# Fitting a nanobody to an aldolase

A phenylalanine flanked by two aspartates sits near the end of a helix in our target, an aldolase from Alphaproteobacteria. Around it lies a mostly helical site of mixed hydrophobic and charged residues.

Target: MSTFDDRERAHESKFALDAELRFKAEARRNRLLGEWAAGLLGKTGDEARTYALTVVSSDFDEPGEEDVFRKISADLAGKADEATIRARMAECRAEARRQILEEI

Starting nanobody: QVQLVESGGGVVQPGRSLRLSCAASGFTSKYYIMGWYRQAPGKQRELVASIRGRGGSTNYADSVKGRFTISRDNSKNTMYLQMNSLKPEDTAVYYCARFELNITEPIDVKFYWGQGTQVTVSS

Modelled complex:
Amino acid sequence: MSTFDDRERAHESKFALDAELRFKAEARRNRLLGEWAAGLLGKTGDEARTYALTVVSSDFDEPGEEDVFRKISADLAGKADEATIRARMAECRAEARRQILEEI
Amino acid sequence: QVQLVESGGGVVQPGRSLRLSCAASGFTSKYYIMGWYRQAPGKQRELVASIRGRGGSTNYADSVKGRFTISRDNSKNTMYLQMNSLKPEDTAVYYCARFELNITEPIDVKFYWGQGTQVTVSS
């Protein structure tokens, strides 16, 4: 078992290689994206959490980042354009990785 | 206590078939993906096939398309992998896996792995 010091050098390859961390990061990304989108829709508290759950669970029904993009685009029609949504998806991907690495 | 139990591995000649089973018990979530992963010596664990709990959508690695079929019997909580036209390259330990969405606070995912079953394809 590697020490904590050795873990940081392995983290990038861990996401590339570890199916568990990859699936966890995808789910976290979708939660963060859903929370952001819920805010644009004026949702707070339990409504925002429920909306974020629809984003995360939709990826369990049909695979693919484009399916998530299409859902968010439809839900945010008139509130965010495609470039904004794709930029936010990239930000959420990076943030999800950071959060998961801090938790292990 | 949740559990995944694989069975059906063995030693077979090229061109033959095997059927793997994975019995799942203790799981209650409707939001899940189950799958078969395999790991050959010196290689990374790779996805072979997966099936979604809702809707039954399936996915296959290119190397097994047309030869392997994943299926599920919900009445028995069992997932199957039918492996036809086996090749020496299919030799590996095959793992049953289940990936569940935790819908309570916080929203997160949980992973469960079986212990693995050896499949050896040799003449």

Numbering is sequential along each chain, not by antibody convention. Initially, the binder's CDR1 meets target Ser57 and Phe60, CDR2 faces Asp59 through Pro63, and CDR3 lies across the helices. Every structure and every change in binding here comes from computation, not measurement. Each trial mutates the best binder so far, the incumbent, and is judged against it.

## Trial 1: P106D

Pro106 in CDR3 only grazes target Arg31. Does binding survive P106D intact?

No, it is predicted to weaken, and no reliable pose emerges. Aspartate might pair with arginine, but proline's restraint on the loop probably matters more.

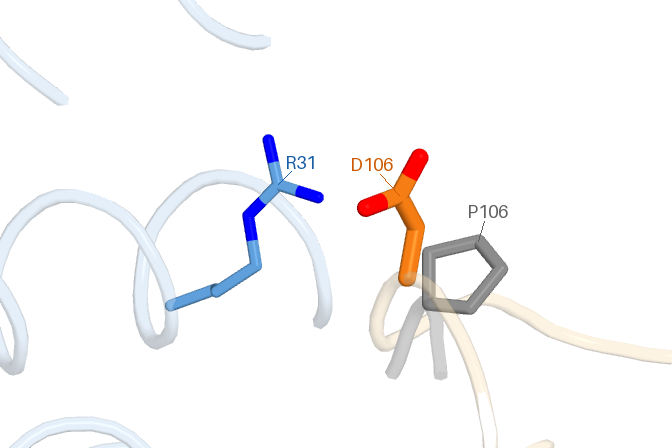
P106D beside target Arg31, with the old side chain gray, the new one orange and target residues blue. Only one of the repeated predictions is pictured each time, with dashes for its possible hydrogen bonds; some don't hold up in repeat predictions, and the text doesn't count them.

## Trial 2: Y31S+R52M

Tyr31 in CDR1 rests on target Ser57; Arg52 in CDR2 hydrogen-bonds to the target's Asp59 backbone and touches Asp61 and Pro63. What does Y31S+R52M do to complex formation?

It is predicted to be disfavoured, with no dependable placement. Losing either the ring or the charge could be responsible.

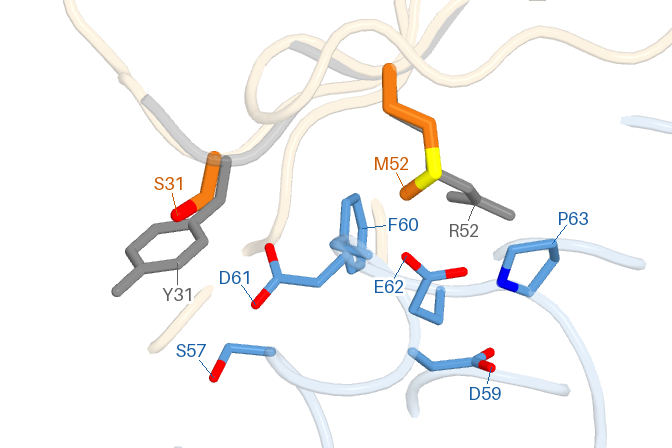
Y31S+R52M overlaid on the incumbent's pose, near target Ser57 and Asp59 through Pro63.

## Trial 3: I33R

Ile33 in CDR1 lies against target Phe60. If I33R were made, would binding suffer?

No, predicted binding improves, and I33R is kept. Arginine touches target Phe23 and Phe60, forms salt bridges with Glu26 and Asp59, and hydrogen-bonds to the Asp59 and Phe60 backbones. Its long stem apparently preserves packing while its tip reaches polar partners.

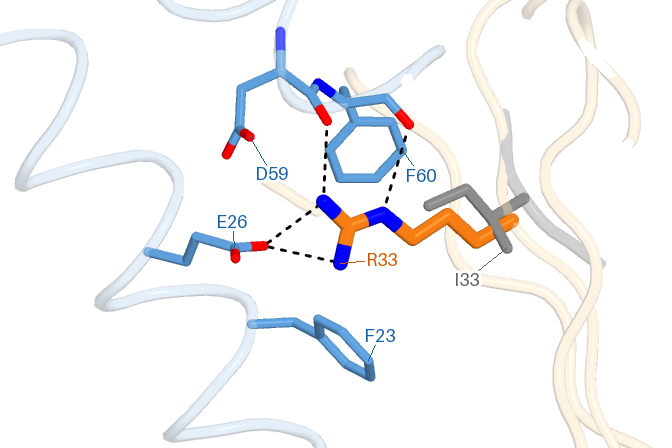
I33R among target Phe23, Glu26, Asp59 and Phe60.

## Trial 4: T104G

Thr104 in CDR3 brushes target Arg49. With T104G, is binding tighter, looser or the same?

Far looser, by prediction, and the pose is uncertain. So slight a contact hardly explains this; glycine may make the loop too flexible.

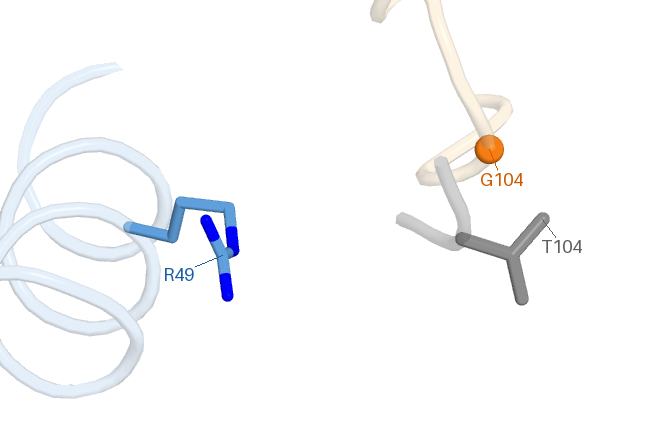
T104G beside target Arg49.

## Trial 5: R52I+F99W

Binder Arg52 hydrogen-bonds to the backbones of target Asp59 and Glu62, while Phe99 in CDR3 meets target Phe23. Does binding survive R52I+F99W?

It weakens in the model. Isoleucine touches only target Pro63, and tryptophan stays on Phe23. Perhaps nothing repays the lost hydrogen bonds here.

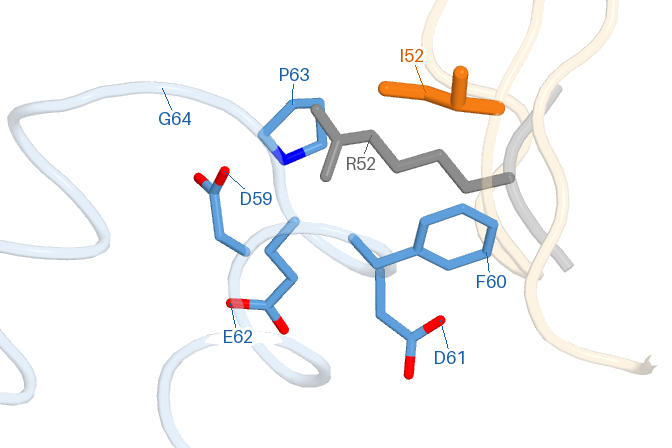
R52I against target Asp59 through Gly64.

## Trial 6: G55K+F111I

Gly55 in CDR2 skims target Asp61; Phe111 in CDR3 covers target Glu20, Phe23 and Lys24. How does the complex fare with G55K+F111I?

Its formation is predicted to be disfavoured. Lysine finds no lasting partner, isoleucine retains only target Glu20, and salt bridges shift elsewhere. Reduced aromatic packing is one plausible cause.

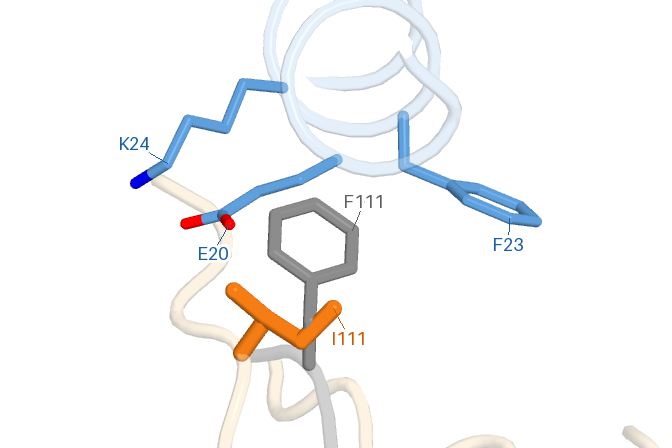
F111I beside target Glu20, Phe23 and Lys24.

## Trial 7: G55S+F99W

Binder Gly55 still skims target Asp61, and binder Phe99 meets target Phe23. Would binding suffer under G55S+F99W?

No, it is expected to improve, and both mutations carry forward. Serine hydrogen-bonds to the target's Asp61 backbone, and tryptophan spans Phe23 and Phe60. Either could help; F99W also featured in a losing pair, so its company seems to matter.

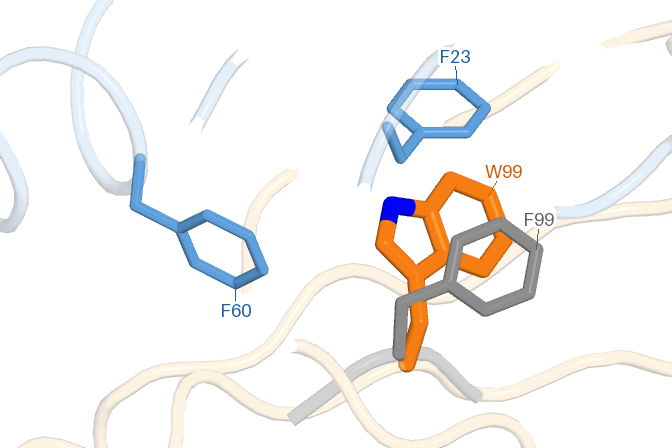
F99W with target Phe23 and Phe60.

## Trial 8: L101N+V109Y

In CDR3, Leu101 nestles against target Val56, Ser57 and Phe60, and Val109 against target Lys24 and Phe60. What is the verdict on L101N+V109Y?

Much looser predicted binding, without a trustworthy pose. Asparagine brings polarity to a hydrophobic patch and tyrosine adds bulk; either might disrupt it.

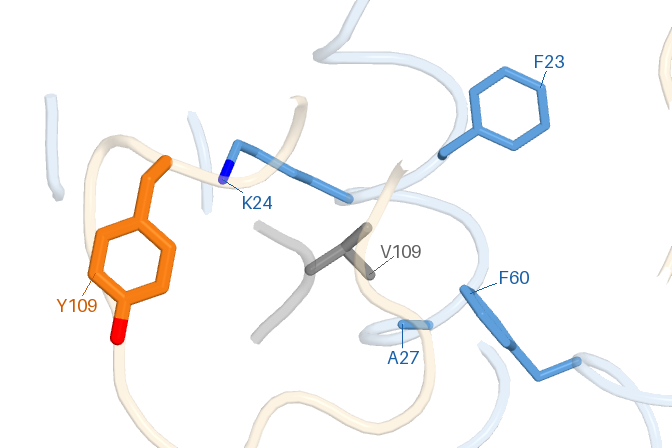
V109Y overlaid on the incumbent's pose, near target Phe23, Lys24, Ala27 and Phe60.

## Trial 9: R52F+S57G

Binder Arg52 now hydrogen-bonds to the target backbone at Asp59, Phe60 and Glu62, and the binder's own Ser57 touches target Pro63. Does binding withstand R52F+S57G?

No, computed binding weakens. Phenylalanine lies along target Asp61 through Pro63 without those bonds, glycine makes no stable contact, and binder Trp99 leaves target Phe60. These losses may add up.

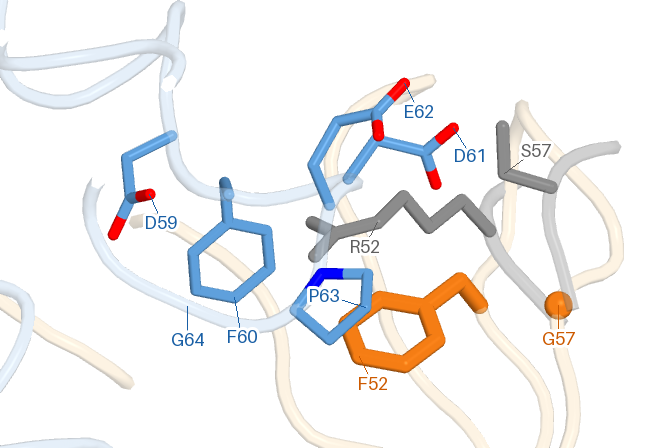
R52F+S57G beside target Asp59 through Gly64.

## Trial 10: E100K+L101I

In CDR3, Glu100 scarcely reaches target Phe60, while Leu101 covers target Val56, Ser57 and Phe60. What do you expect of complex formation with E100K+L101I?

It is predicted to be strongly disfavoured, leaving no convincing pose. Charge reversal or branching nearer the backbone could distort the loop.

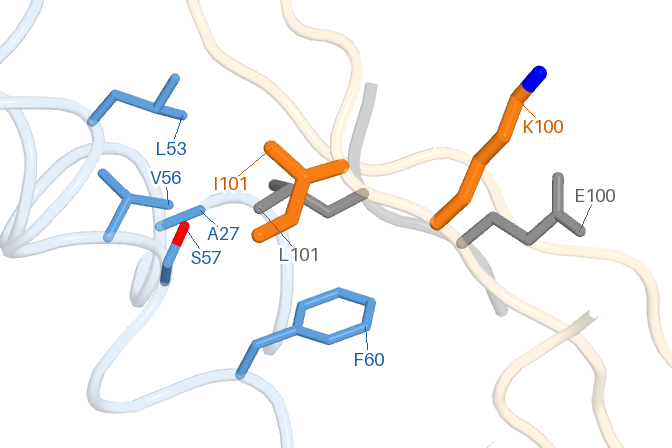
E100K+L101I near target Val56, Ser57 and Phe60.

## Trial 11: R52I+I103T

Binder Arg52 retains its hydrogen bonds to the target backbone, and Ile103 in CDR3 now only grazes target Leu53. If R52I+I103T were made, would binding suffer?

No, modelled binding improves, giving a new incumbent. Isoleucine rests on target Asp61 and Pro63, threonine settles against Leu53, and binder Ile107 gains a backbone hydrogen bond with target Arg31. Better CDR3 seating may outweigh the bonds surrendered, though neither mutation can take sole credit.

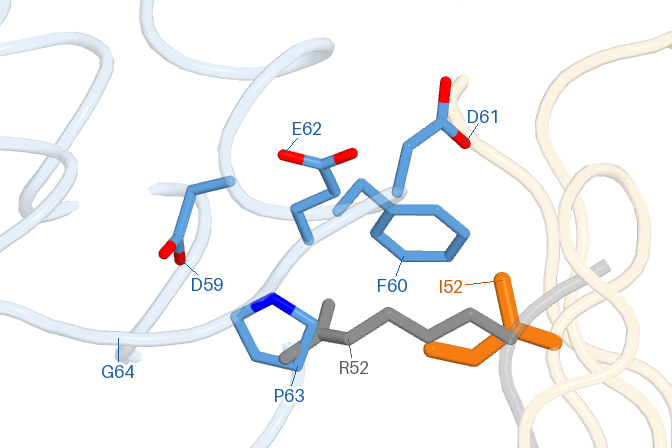
R52I facing target Asp59 through Gly64.

## Trial 12: T103N

Binder Thr103 sits on target Leu53. Does T103N leave binding tighter, looser or unchanged?

Far looser, the prediction says. Asparagine hydrogen-bonds to target Arg49 but leaves Leu53, and framework contacts with target Ala19 disappear. The branched shape shared by threonine and isoleucine probably fits better.

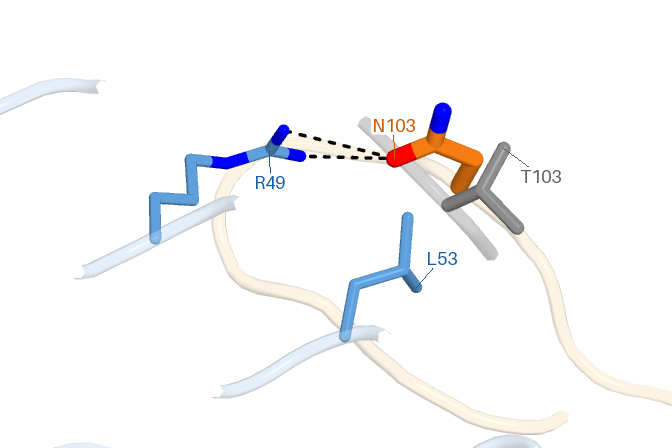
T103N with target Arg49 and Leu53.

## Trial 13: V109M

Binder Val109 holds target Lys24 through packing and a backbone hydrogen bond. Does binding survive V109M intact?

No, it is predicted to weaken sharply. Methionine adds contacts with target Ala27 and Phe60, yet binder Arg33 and Tyr37 lose hydrogen bonds to the target backbone. The longer side chain may lever the binder out of position.

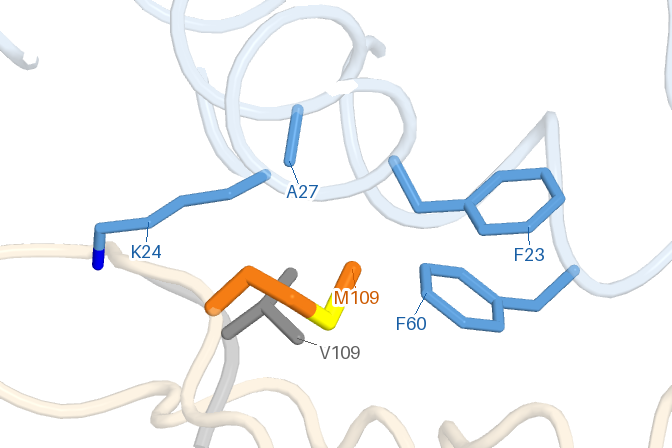
V109M among target Phe23, Lys24, Ala27 and Phe60.

## Trial 14: T103I+D108N

In CDR3, Thr103 contacts target Leu53, while Asp108 lightly touches target Lys24 and Arg28. How does T103I+D108N affect complex formation?

It is predicted to be about unchanged, so the incumbent stays. Isoleucine keeps target Leu53 and makes a backbone hydrogen bond with Arg49; asparagine has no regular partner. Both mutations may be tolerated, or their effects may cancel.

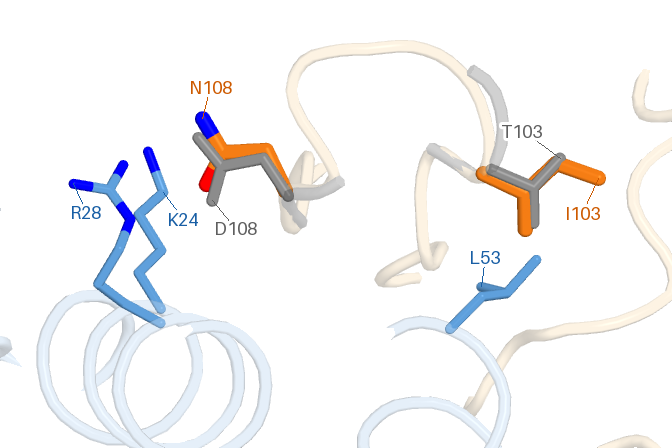
T103I+D108N with target Lys24, Arg28 and Leu53.

## Trial 15: R54H

Arg54 in CDR2 forms a salt bridge with target Asp61. Would binding suffer with R54H?

Yes, predicted binding suffers greatly. Histidine still touches that aspartate, but the bridge vanishes, as do framework contacts with target Ala19. Shorter and mostly neutral, it likely cannot replace arginine's reach and charge.

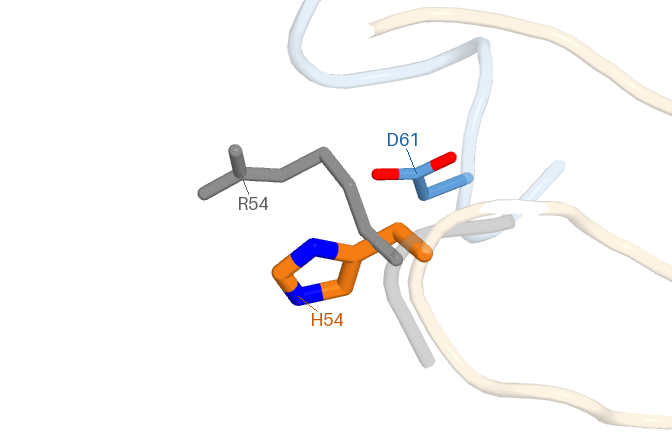
R54H beside target Asp61.

## Trial 16: Y31H

Binder Tyr31 leans on target Ser57 and Asp61. What is your verdict on Y31H?

Tighter in the model, and the mutation is kept. Histidine preserves both contacts and hydrogen-bonds to target Asp61, while CDR3 gains contacts with target Arg49. The smaller ring seems to place a donor conveniently near the carboxylate.

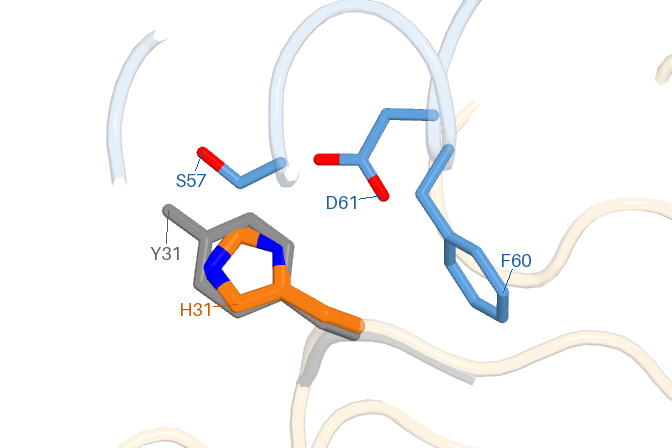
Y31H with target Ser57, Phe60 and Asp61.

## Trial 17: H31Y+I52Y

Binder His31 hydrogen-bonds to target Asp61, and binder Ile52 touches target Asp61 and Pro63. Does binding come through H31Y+I52Y intact?

No, computed binding weakens greatly. Binder Tyr52 spreads over target Phe60 through Pro63, but binder Tyr31 lacks histidine's hydrogen bond. Undoing Y31H probably accounts for some of the loss, and bulk at position 52 may add more.

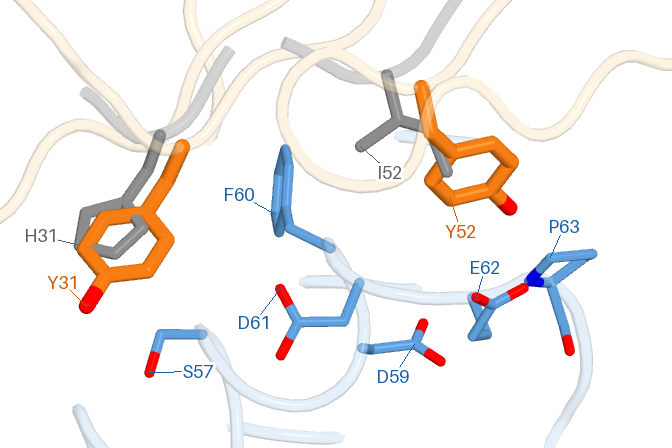
H31Y+I52Y near target Ser57 and Asp59 through Pro63.

## What this target wants

The best design comes from trial 16. It carries Y31H+I33R+R52I+G55S+F99W+I103T and is predicted to bind far better than the start, with a confidently modelled interface.

Final nanobody: QVQLVESGGGVVQPGRSLRLSCAASGFTSKHYRMGWYRQAPGKQRELVASIIGRSGSTNYADSVKGRFTISRDNSKNTMYLQMNSLKPEDTAVYYCARWELNTTEPIDVKFYWGQGTQVTVSS

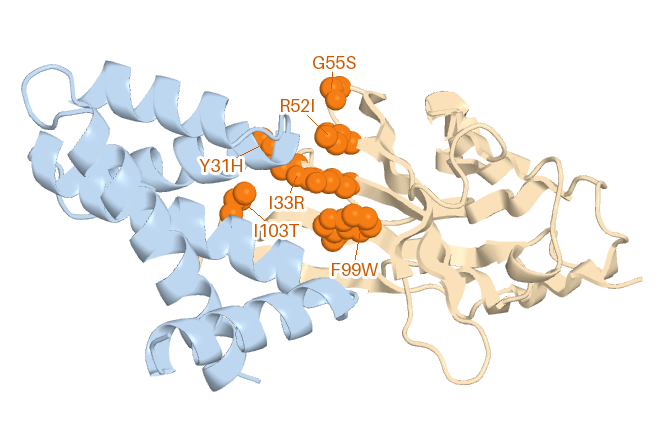
The final complex, with the target pale blue, the binder pale orange and side chains changed from the start as orange spheres.

Around target Phe60 and Asp61, the predictions favour hydrogen-bond donors and positive charge: binder His31, Arg33 and Arg54, each supported by a single mutation. On the hydrophobic surface, the favoured design lays Trp99 across target Phe23 and Phe60, Leu101 on target Val56, and Phe111 on target Phe23, though these binder positions change only in paired mutations. Its framework meets target Ala19.

The predictions also favour compact, branched side chains on the binder: valine at 109, and threonine or perhaps isoleucine at 103. Isoleucine at 52 appears to depend on context. They discourage aspartate at 106, glycine at 104, asparagine at 103, extra bulk at 109 and, less certainly, aromatic rings at 52. A side chain that touches more of this target can still lower predicted binding, so judge it by what happens across the whole interface.